Q: The target is [ribosomal protein bS18]-alanine N-acetyltransferase from Pseudomonadota.

Target sequence: MTDLFKVLPMTAAHLDEVVRIEALSFYEPWSSASVESSLNKDGCFVAVDSSDTVVGYLIFSYIFDEGELLRIAVHPLHKRKGIASLLIRQMLNEAKARNIKHWFLEVRASNSPAIRIYEKFGFTVMGRRKSYYKGPHGKEDAITMHLNGS

Starting minibinder: SRKEELLELIEEAMEEMIDELAENGMLDSDLDKVRRAIRRMEILIENSDDFEEIIEIVERAQERLEFKYPKFKRIVKKFFKRVFALVRRILQ

The predicted pose of the binder on its target:
């Protein structure tokens, strides 16, 4: 059977699964309270499999005409199946409904796979700042990328 | 360079603001948003050679953060007061 995934608005019922993936995906995971807070005020999507099990999620914020990708993660067992791209496409589709004209994101300088995905969507490097990304090998620089929605 | 000095001092001020925001109950997700906003401001400052443009960059960052986090306006305002003072002292 071919794996089929769909993207849905995140709801409270998804929170436990999102928090589990968050813990698997990030050196400094967001708290459960932070994910729940975003649910009430940010753009939040999950990717689910045919059994409605959460396999990935995306959280973005927006203010005025600017959007920012805050979190994106795919469950480790479901990587390389195009799930991140489905989530990003859904986020960018929100641009018209919300009048978002500029997208921003930050990514670890060493995260070449993610950077390549963002470049395929048209993101370009805007700048680089001293690291706030803690990791097992110390701190790492953040790259800021920008997508013009025009 | 003078701009490198400015950006390092802004970074130090930001870390102090982040500590104060956390002490006053700001969630880690919102602390992350604040850090990202300040880093974006720093990149824009780094890429500008115009004093008035840099002032506008700082003003826009302040406006956005105060709008997004009205409960924390006092702490945010204190940070930006310091940033404006640094910009004038170092670049003007």
């Amino acid at each position: 059977m071919t794996d089929l995934f769909k993207v849905l608005p995140m709801t409270a019922a998804h929170l436990d699964e999102v928090v589990r993936i968050e813990a698997l995906s990030f050196y400094e995971p967001w708290s459960s309270a932070s994910v729940e807070s975003s649910l009430n005020k940010d753009g939040c999507f999950v990717a689910v499999d045919s059994s409605d099990t959460v396999v990935g999620y995306l959280i973005f914020s927006y203010i005025f005409d600017e959007g920012e990708l805050l979190r994106i993660a795919v469950h480790p067992l479901h990587k390389r199946k195009g799930i991140a791209s489905l989530l990003i496409r859904q986020m960018l589709n929100e641009a018209k409904a919300r009048n978002i004209k500029h997208w921003f994101l930050e990514v670890r300088a060493s995260n070449s796979p993610a950077i390549r995905i963002y470049e395929k969507f048209g993101f370009t490097v805007m700048g680089r700042r001293k690291s706030y990304y803690k990791g097992p090998h110390g701190k790492e620089d953040a790259i800021t990328m920008h997508l013009n929605g025009s | 360079s003078r701009k490198e000095e400015l950006l390092e001092l802004i970074e130090e001020a930001m870390e102090e603001m982040i500590d104060e925001l956390a002490e006053n109950g700001m969630l880690d997700s919102d602390l992350d948003k604040v850090r990202r906003a300040i880093r974006r401001m720093e990149i824009l400052i780094e890429n500008s050679d115009d004093f008035e443009e840099i002032i506008e960059i700082v003003e826009r960052a302040q406006e956005r953060l105060e709008f997004k986090y009205p409960k924390f306006k006092r702490i945010v305002k204190k940070f930006f007061k310091r940033v404006f003072a640094l910009v004038r002292r170092i670049l003007q």

A: Every structure and binding outcome here is computed, not measured.

Q: What do the binder edits p.Leu27Phe and p.Asn47Asp do?

A: They give a poorer predicted binder. In a binder loop, Leu27 rests against target Ala33, and the larger Phe also reaches target Ser37. Position 47, in helix 2, only grazes target Met126 as either Asn or Asp. Elsewhere, binder Glu46 loses its salt bridge to target Arg129, which may offset the added packing. The starting design remains the incumbent.

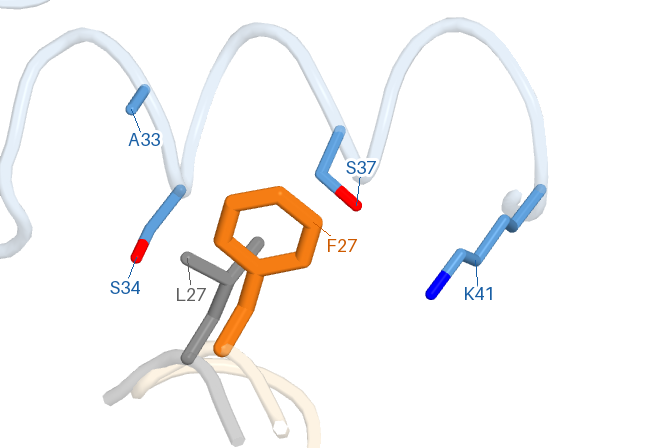
The edit p.Leu27Phe, old side chain in gray and new in orange, with target Ala33, Ser34, Ser37 and Lys41 in blue. Only one of the repeated predictions is pictured each time, with dashes for its possible hydrogen bonds; the description keeps to bonds found in a majority of the models.

Q: What about p.Glu42Gly, p.Phe67Ile and p.Lys68His?

A: Predicted binding is much weaker. Gly42 gives up the salt bridge to target Arg129, and glycine may also loosen helix 2. In helix 3, Ile67 keeps the packing against target Ile63 and Phe64, but His68 lacks the lysine's hydrogen bond to the backbone of target Tyr62. The individual costs cannot be separated.

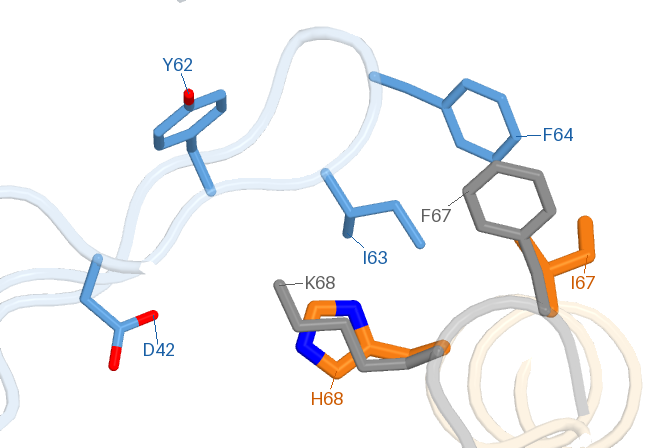
The edits p.Phe67Ile and p.Lys68His, with target Tyr62, Ile63 and Phe64.

Q: How does the design with p.Ala13Leu and p.Leu27Ser fare?

A: It comes out behind the incumbent in the prediction. Position 13, in helix 1, has no lasting target contact either way. The small, polar Ser27 leaves target Ala33 and merely brushes target Ser37 and Lys41, while binder Ser29 loses its backbone hydrogen bond to target Ser34. A looser hold on this target helix may be the cause.

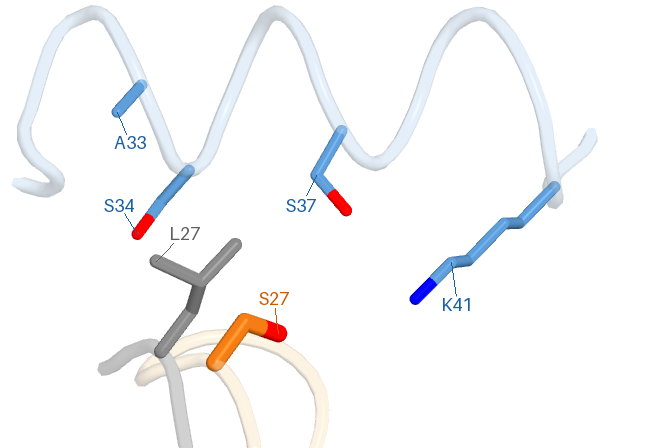
The edit p.Leu27Ser, with target Ala33, Ser37 and Lys41.

Q: And p.Ser29Phe with p.Arg36Lys, both in helix 2?

A: That design is predicted to bind far more weakly. Phe29 still lies against target Trp30 and Ser34 and adds Ser38, but the backbone hydrogen bond to Ser34 disappears. Binder Arg36 forms a salt bridge with target Glu68 and hydrogen bonds to the backbone of target Leu69 and Leu70. Lysine keeps the charge but, without the broad guanidinium group, makes none of these bonds. Either edit could be responsible.

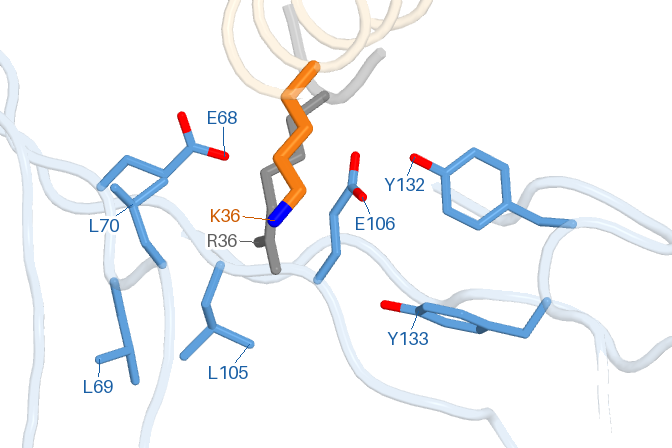
The edit p.Arg36Lys, with target Glu68, Leu69, Leu70 and Glu106.

Q: What happens with p.Arg64Lys and p.Phe67Val in helix 3?

A: The design is a better predicted binder and becomes the incumbent, carrying both edits forward. Lys64 retains the salt bridge to target Glu66 and now packs against it too. Both positions still touch target Ile63 and Phe64, and binder Glu63 gains contact with that phenylalanine. Smaller side chains may let the helix settle more closely, though neither edit is tested alone.

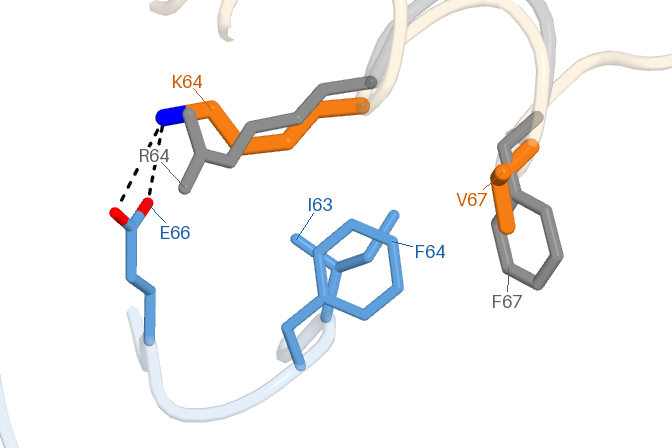
The edits p.Arg64Lys and p.Phe67Val, with target Ile63, Phe64 and Glu66.

Q: Where do p.Leu27Ala and p.Glu42Arg lead?

A: To much weaker predicted binding than the new incumbent's. Leu27 only skims the target in the incumbent, and Ala27 has no stable contact. At binder position 42, a salt bridge to target Arg129 gives way to two positive charges side by side. That repulsion is a plausible contributor.

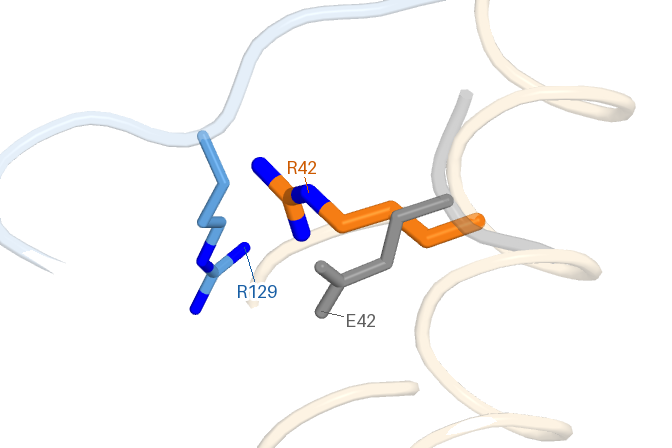
The edit p.Glu42Arg, with target Arg129.

Q: What is the result of p.Arg36Tyr and p.Ile43Thr?

A: A far poorer predicted binder. Tyr36 leans on target Glu68 and Leu70 without the arginine's salt bridge or backbone hydrogen bond. Further along helix 2, Ile43 nestles among target Met126, Gly127, Arg129 and Thr144, a patch the smaller, more polar threonine hardly reaches. Both losses may count.

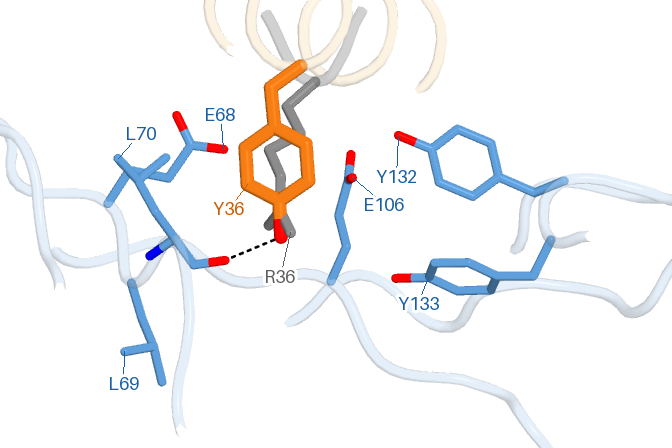
The edit p.Arg36Tyr, with target Glu68, Leu70 and Glu106.

Q: How about p.Glu46Asp and p.Lys64Pro?

A: This design comes out far behind in the prediction. Asp46, one carbon shorter than glutamate, no longer pairs with target Arg129. Pro64 still touches target Ile63 and Phe64 but forfeits the salt bridge to target Glu66. Proline also lacks the backbone amide hydrogen that helices rely on, so it may disturb helix 3.

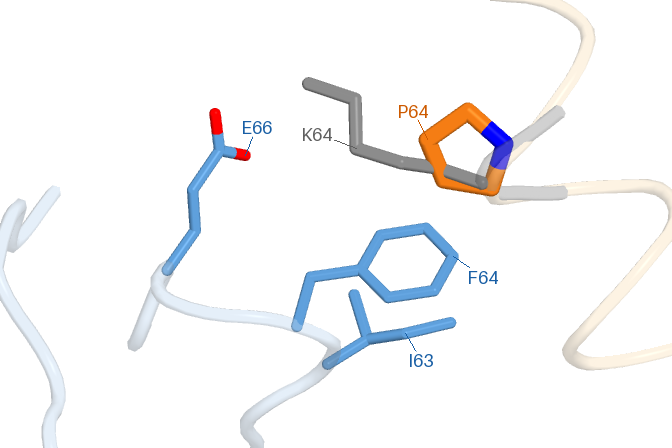
The edit p.Lys64Pro, with target Ile63, Phe64 and Glu66.

Q: What do p.Ala37Arg, p.Arg40Leu and p.Lys64Arg do together?

A: Predicted binding is weaker. Ala37 has no regular partner, whereas Arg37 forms a salt bridge with target Glu66, and Arg64 preserves the lysine's contacts. Leu40 stays against target Phe104 and Met126 but cannot replace the arginine's salt bridge to target Glu68. That loss, along with reduced packing by binder Ile43 and Leu44, may outweigh the gain.

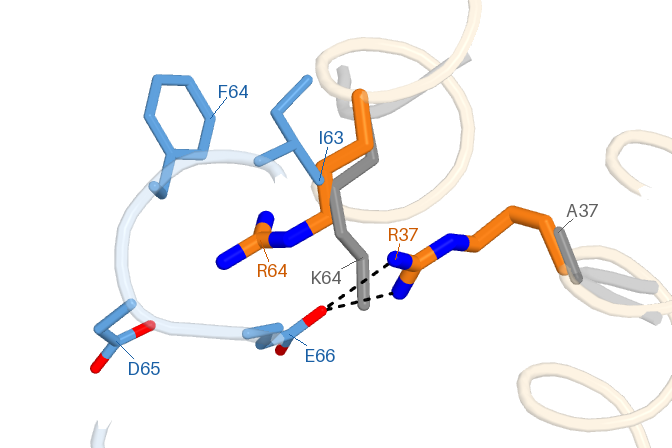
The edits p.Lys64Arg and p.Ala37Arg, with target Ile63, Phe64, Asp65 and Glu66.

Q: And p.Lys33Glu with p.Arg36Leu, in helix 2?

A: Predicted binding is about the same, so the incumbent stays. Glu33 turns a salt bridge with target Asp42 into a meeting of like charges, but it removes the positive charge near target Lys41 and hydrogen bonds to target Ser61. Leu36 touches target Glu68 and Glu106 without the arginine's polar bonds. New hydrogen bonds from binder Asp28 to target Ser31 and Ser34 may compensate, but the contacts do not clearly explain why losing Arg36 is tolerated here.

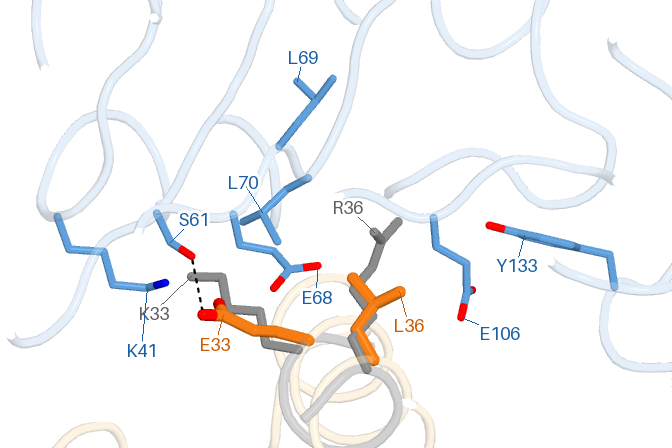
The edits p.Arg36Leu and p.Lys33Glu, with target Lys41, Ser61, Glu68 and Glu106.

Q: What comes of p.Asp30Thr and p.Arg36Lys?

A: The design is predicted to bind much more weakly. Near the start of helix 2, Asp30 pairs with target Lys41, while neutral Thr30 finds no lasting partner. Of the arginine's contacts, Lys36 keeps only the packing against target Glu106. Both designs with Lys36 fare badly, which casts suspicion on it, although each carries another edit.

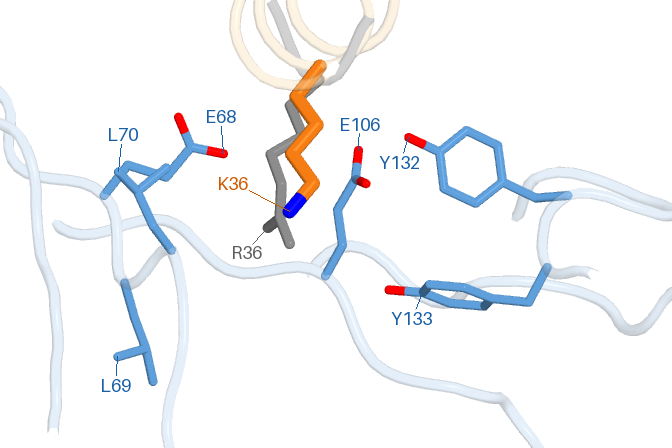
The edit p.Arg36Lys, with target Glu68, Leu70 and Glu106.

Q: What about p.Ala37Arg, p.Glu42Gln and p.Lys64Arg?

A: This design comes out ahead in the prediction, and all three edits pass into the incumbent. Arg37 adds a salt bridge to target Glu66, while Arg64 maintains the one lysine makes there. Gln42 stays against target Arg129 without a salt bridge, so that charge pair appears dispensable. The earlier design with the same two arginine edits has Leu40 and Glu42, which suggests that keeping Arg40, introducing Gln42, or both make the difference.

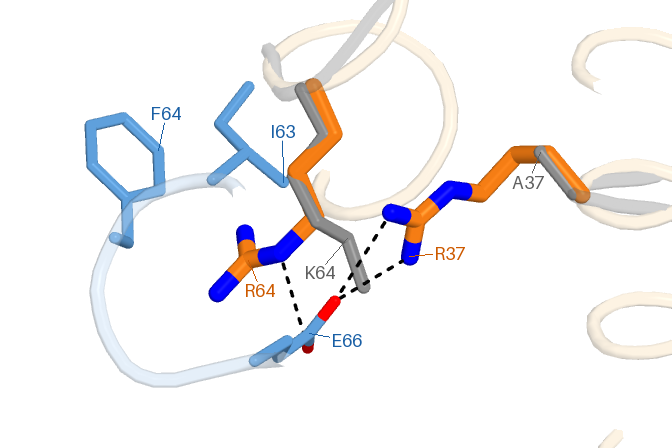
The edits p.Lys64Arg and p.Ala37Arg, with target Ile63, Phe64 and Glu66.

Q: How do p.Arg39His and p.Val67Glu compare with that incumbent?

A: They make a poorer predicted binder. In helix 2, His39 still meets target Arg129 and Tyr132 but, being shorter and mostly neutral, loses the salt bridge to target Glu106. Glu67 keeps valine's contacts with target Ile63 and Phe64, yet a charge probably suits that hydrophobic surface less well.

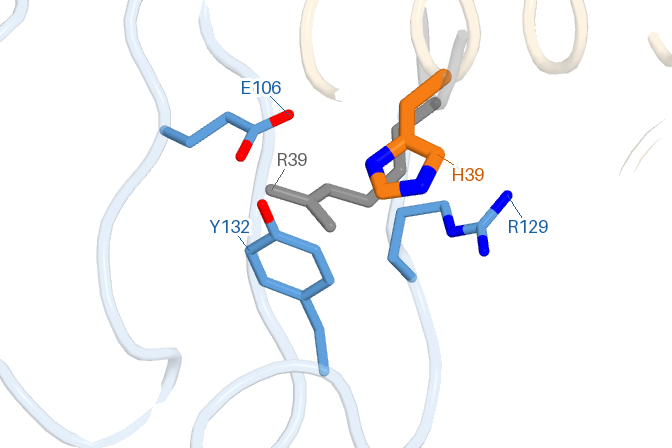
The edit p.Arg39His, with target Glu106, Arg129 and Tyr132.

Q: And p.Arg64Ile with p.Val67Asp?

A: The pair comes out behind in the prediction. Ile64 covers target Ile63 and Phe64 but lets go of target Glu66. Asp67 touches only target Ile63, where valine also reaches Phe64. The likely costs are a missing salt bridge and a carboxylate beside nonpolar side chains.

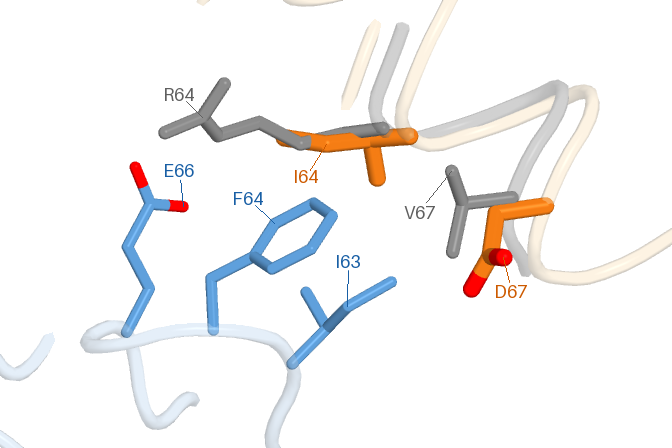
The edits p.Arg64Ile and p.Val67Asp, with target Ile63, Phe64 and Glu66.

Q: What happens with p.Glu11Lys in helix 1 and p.Arg35Ser in helix 2?

A: Predicted binding is essentially unchanged, and neither edit is kept. Binder Glu11 and Arg35 both hydrogen bond to target Tyr132. Lys11 only rests against it, and Ser35 makes no consistent contact. These bonds to a target loop seem to contribute little.

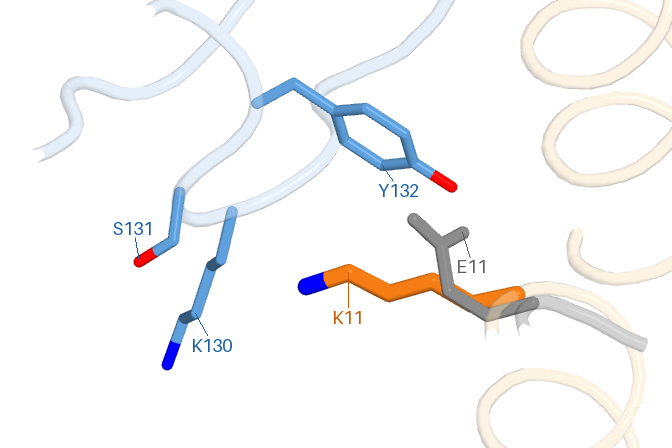
The edit p.Glu11Lys, with target Lys130, Ser131 and Tyr132.

Q: What do p.Glu11Asp and p.Ser29Gly do?

A: The design is predicted to bind more tightly and becomes the incumbent. Asp11 exchanges the contacts with target Tyr132 for a salt bridge to target Arg129. Gly29 sheds serine's side-chain contacts with target Trp30 and Ser34 but keeps the backbone hydrogen bond to Ser34. Nearby, binder Asp28 now presses against target Ser31, and binder Asp32 hydrogen bonds to target Trp30. Glycine may allow a closer approach, but the gain could come from either edit.

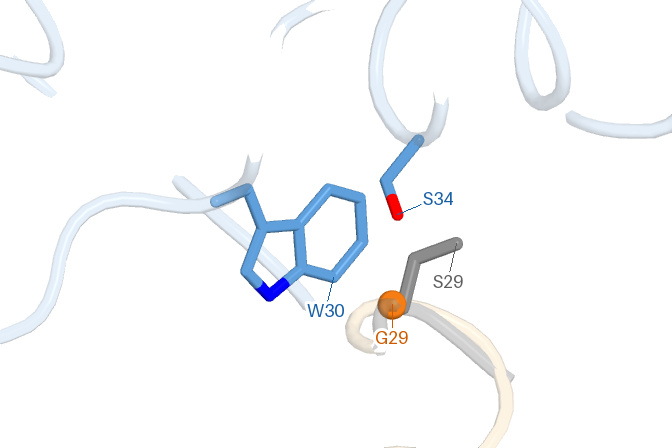
The edit p.Ser29Gly, with target Trp30 and Ser34.

Q: Which design is best overall?

A: This incumbent: SRKEELLELIDEAMEEMIDELAENGMLDGDLDKVRRRIRRMQILIENSDDFEEIIEIVERAQERLEVKYPKFKRIVKKFFKRVFALVRRILQ

It is a far better predicted binder than the start, with a confidently modelled interface. It carries p.Glu11Asp, p.Ser29Gly, p.Ala37Arg, p.Glu42Gln and p.Phe67Val, and position 64 is back to arginine.

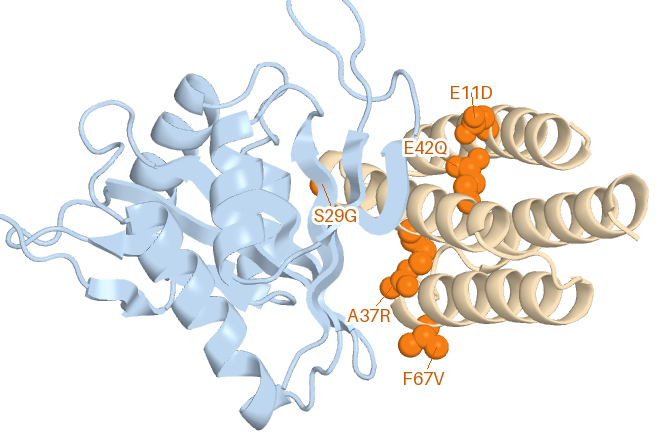
The whole final complex, target in pale blue and binder in pale orange, with side chains that differ from the start as orange spheres.

Q: What does this target want from a binder?

A: Since the edits come in groups, the preferences are inferred. The predictions favor long, positive side chains facing the target's acidic strands: binder Arg36 and Arg40 at target Glu68, binder Arg39 at target Glu106, and binder Arg37 plus Arg or Lys at 64 at target Glu66. Arg36 is not indispensable, as leucine is tolerated there alongside binder Glu33.

They also favor hydrophobic packing, with binder Ile43 against target Met126 and Thr144, binder Val67 against target Ile63, and binder Leu27 beside target Ala33. Acidic side chains suit the target's basic loops, as with binder Asp30 at target Lys41 and binder Asp11 at target Arg129. Glutamine serves at binder position 42, and glycine at 29.

The predictions argue against a positive charge at binder position 42, beside target Arg129, and against glycine there. They also disfavor designs with acids at 67, proline or isoleucine at 64, lysine or tyrosine at 36, a bulky ring at 29, or smaller replacements at 39, 40 and 43.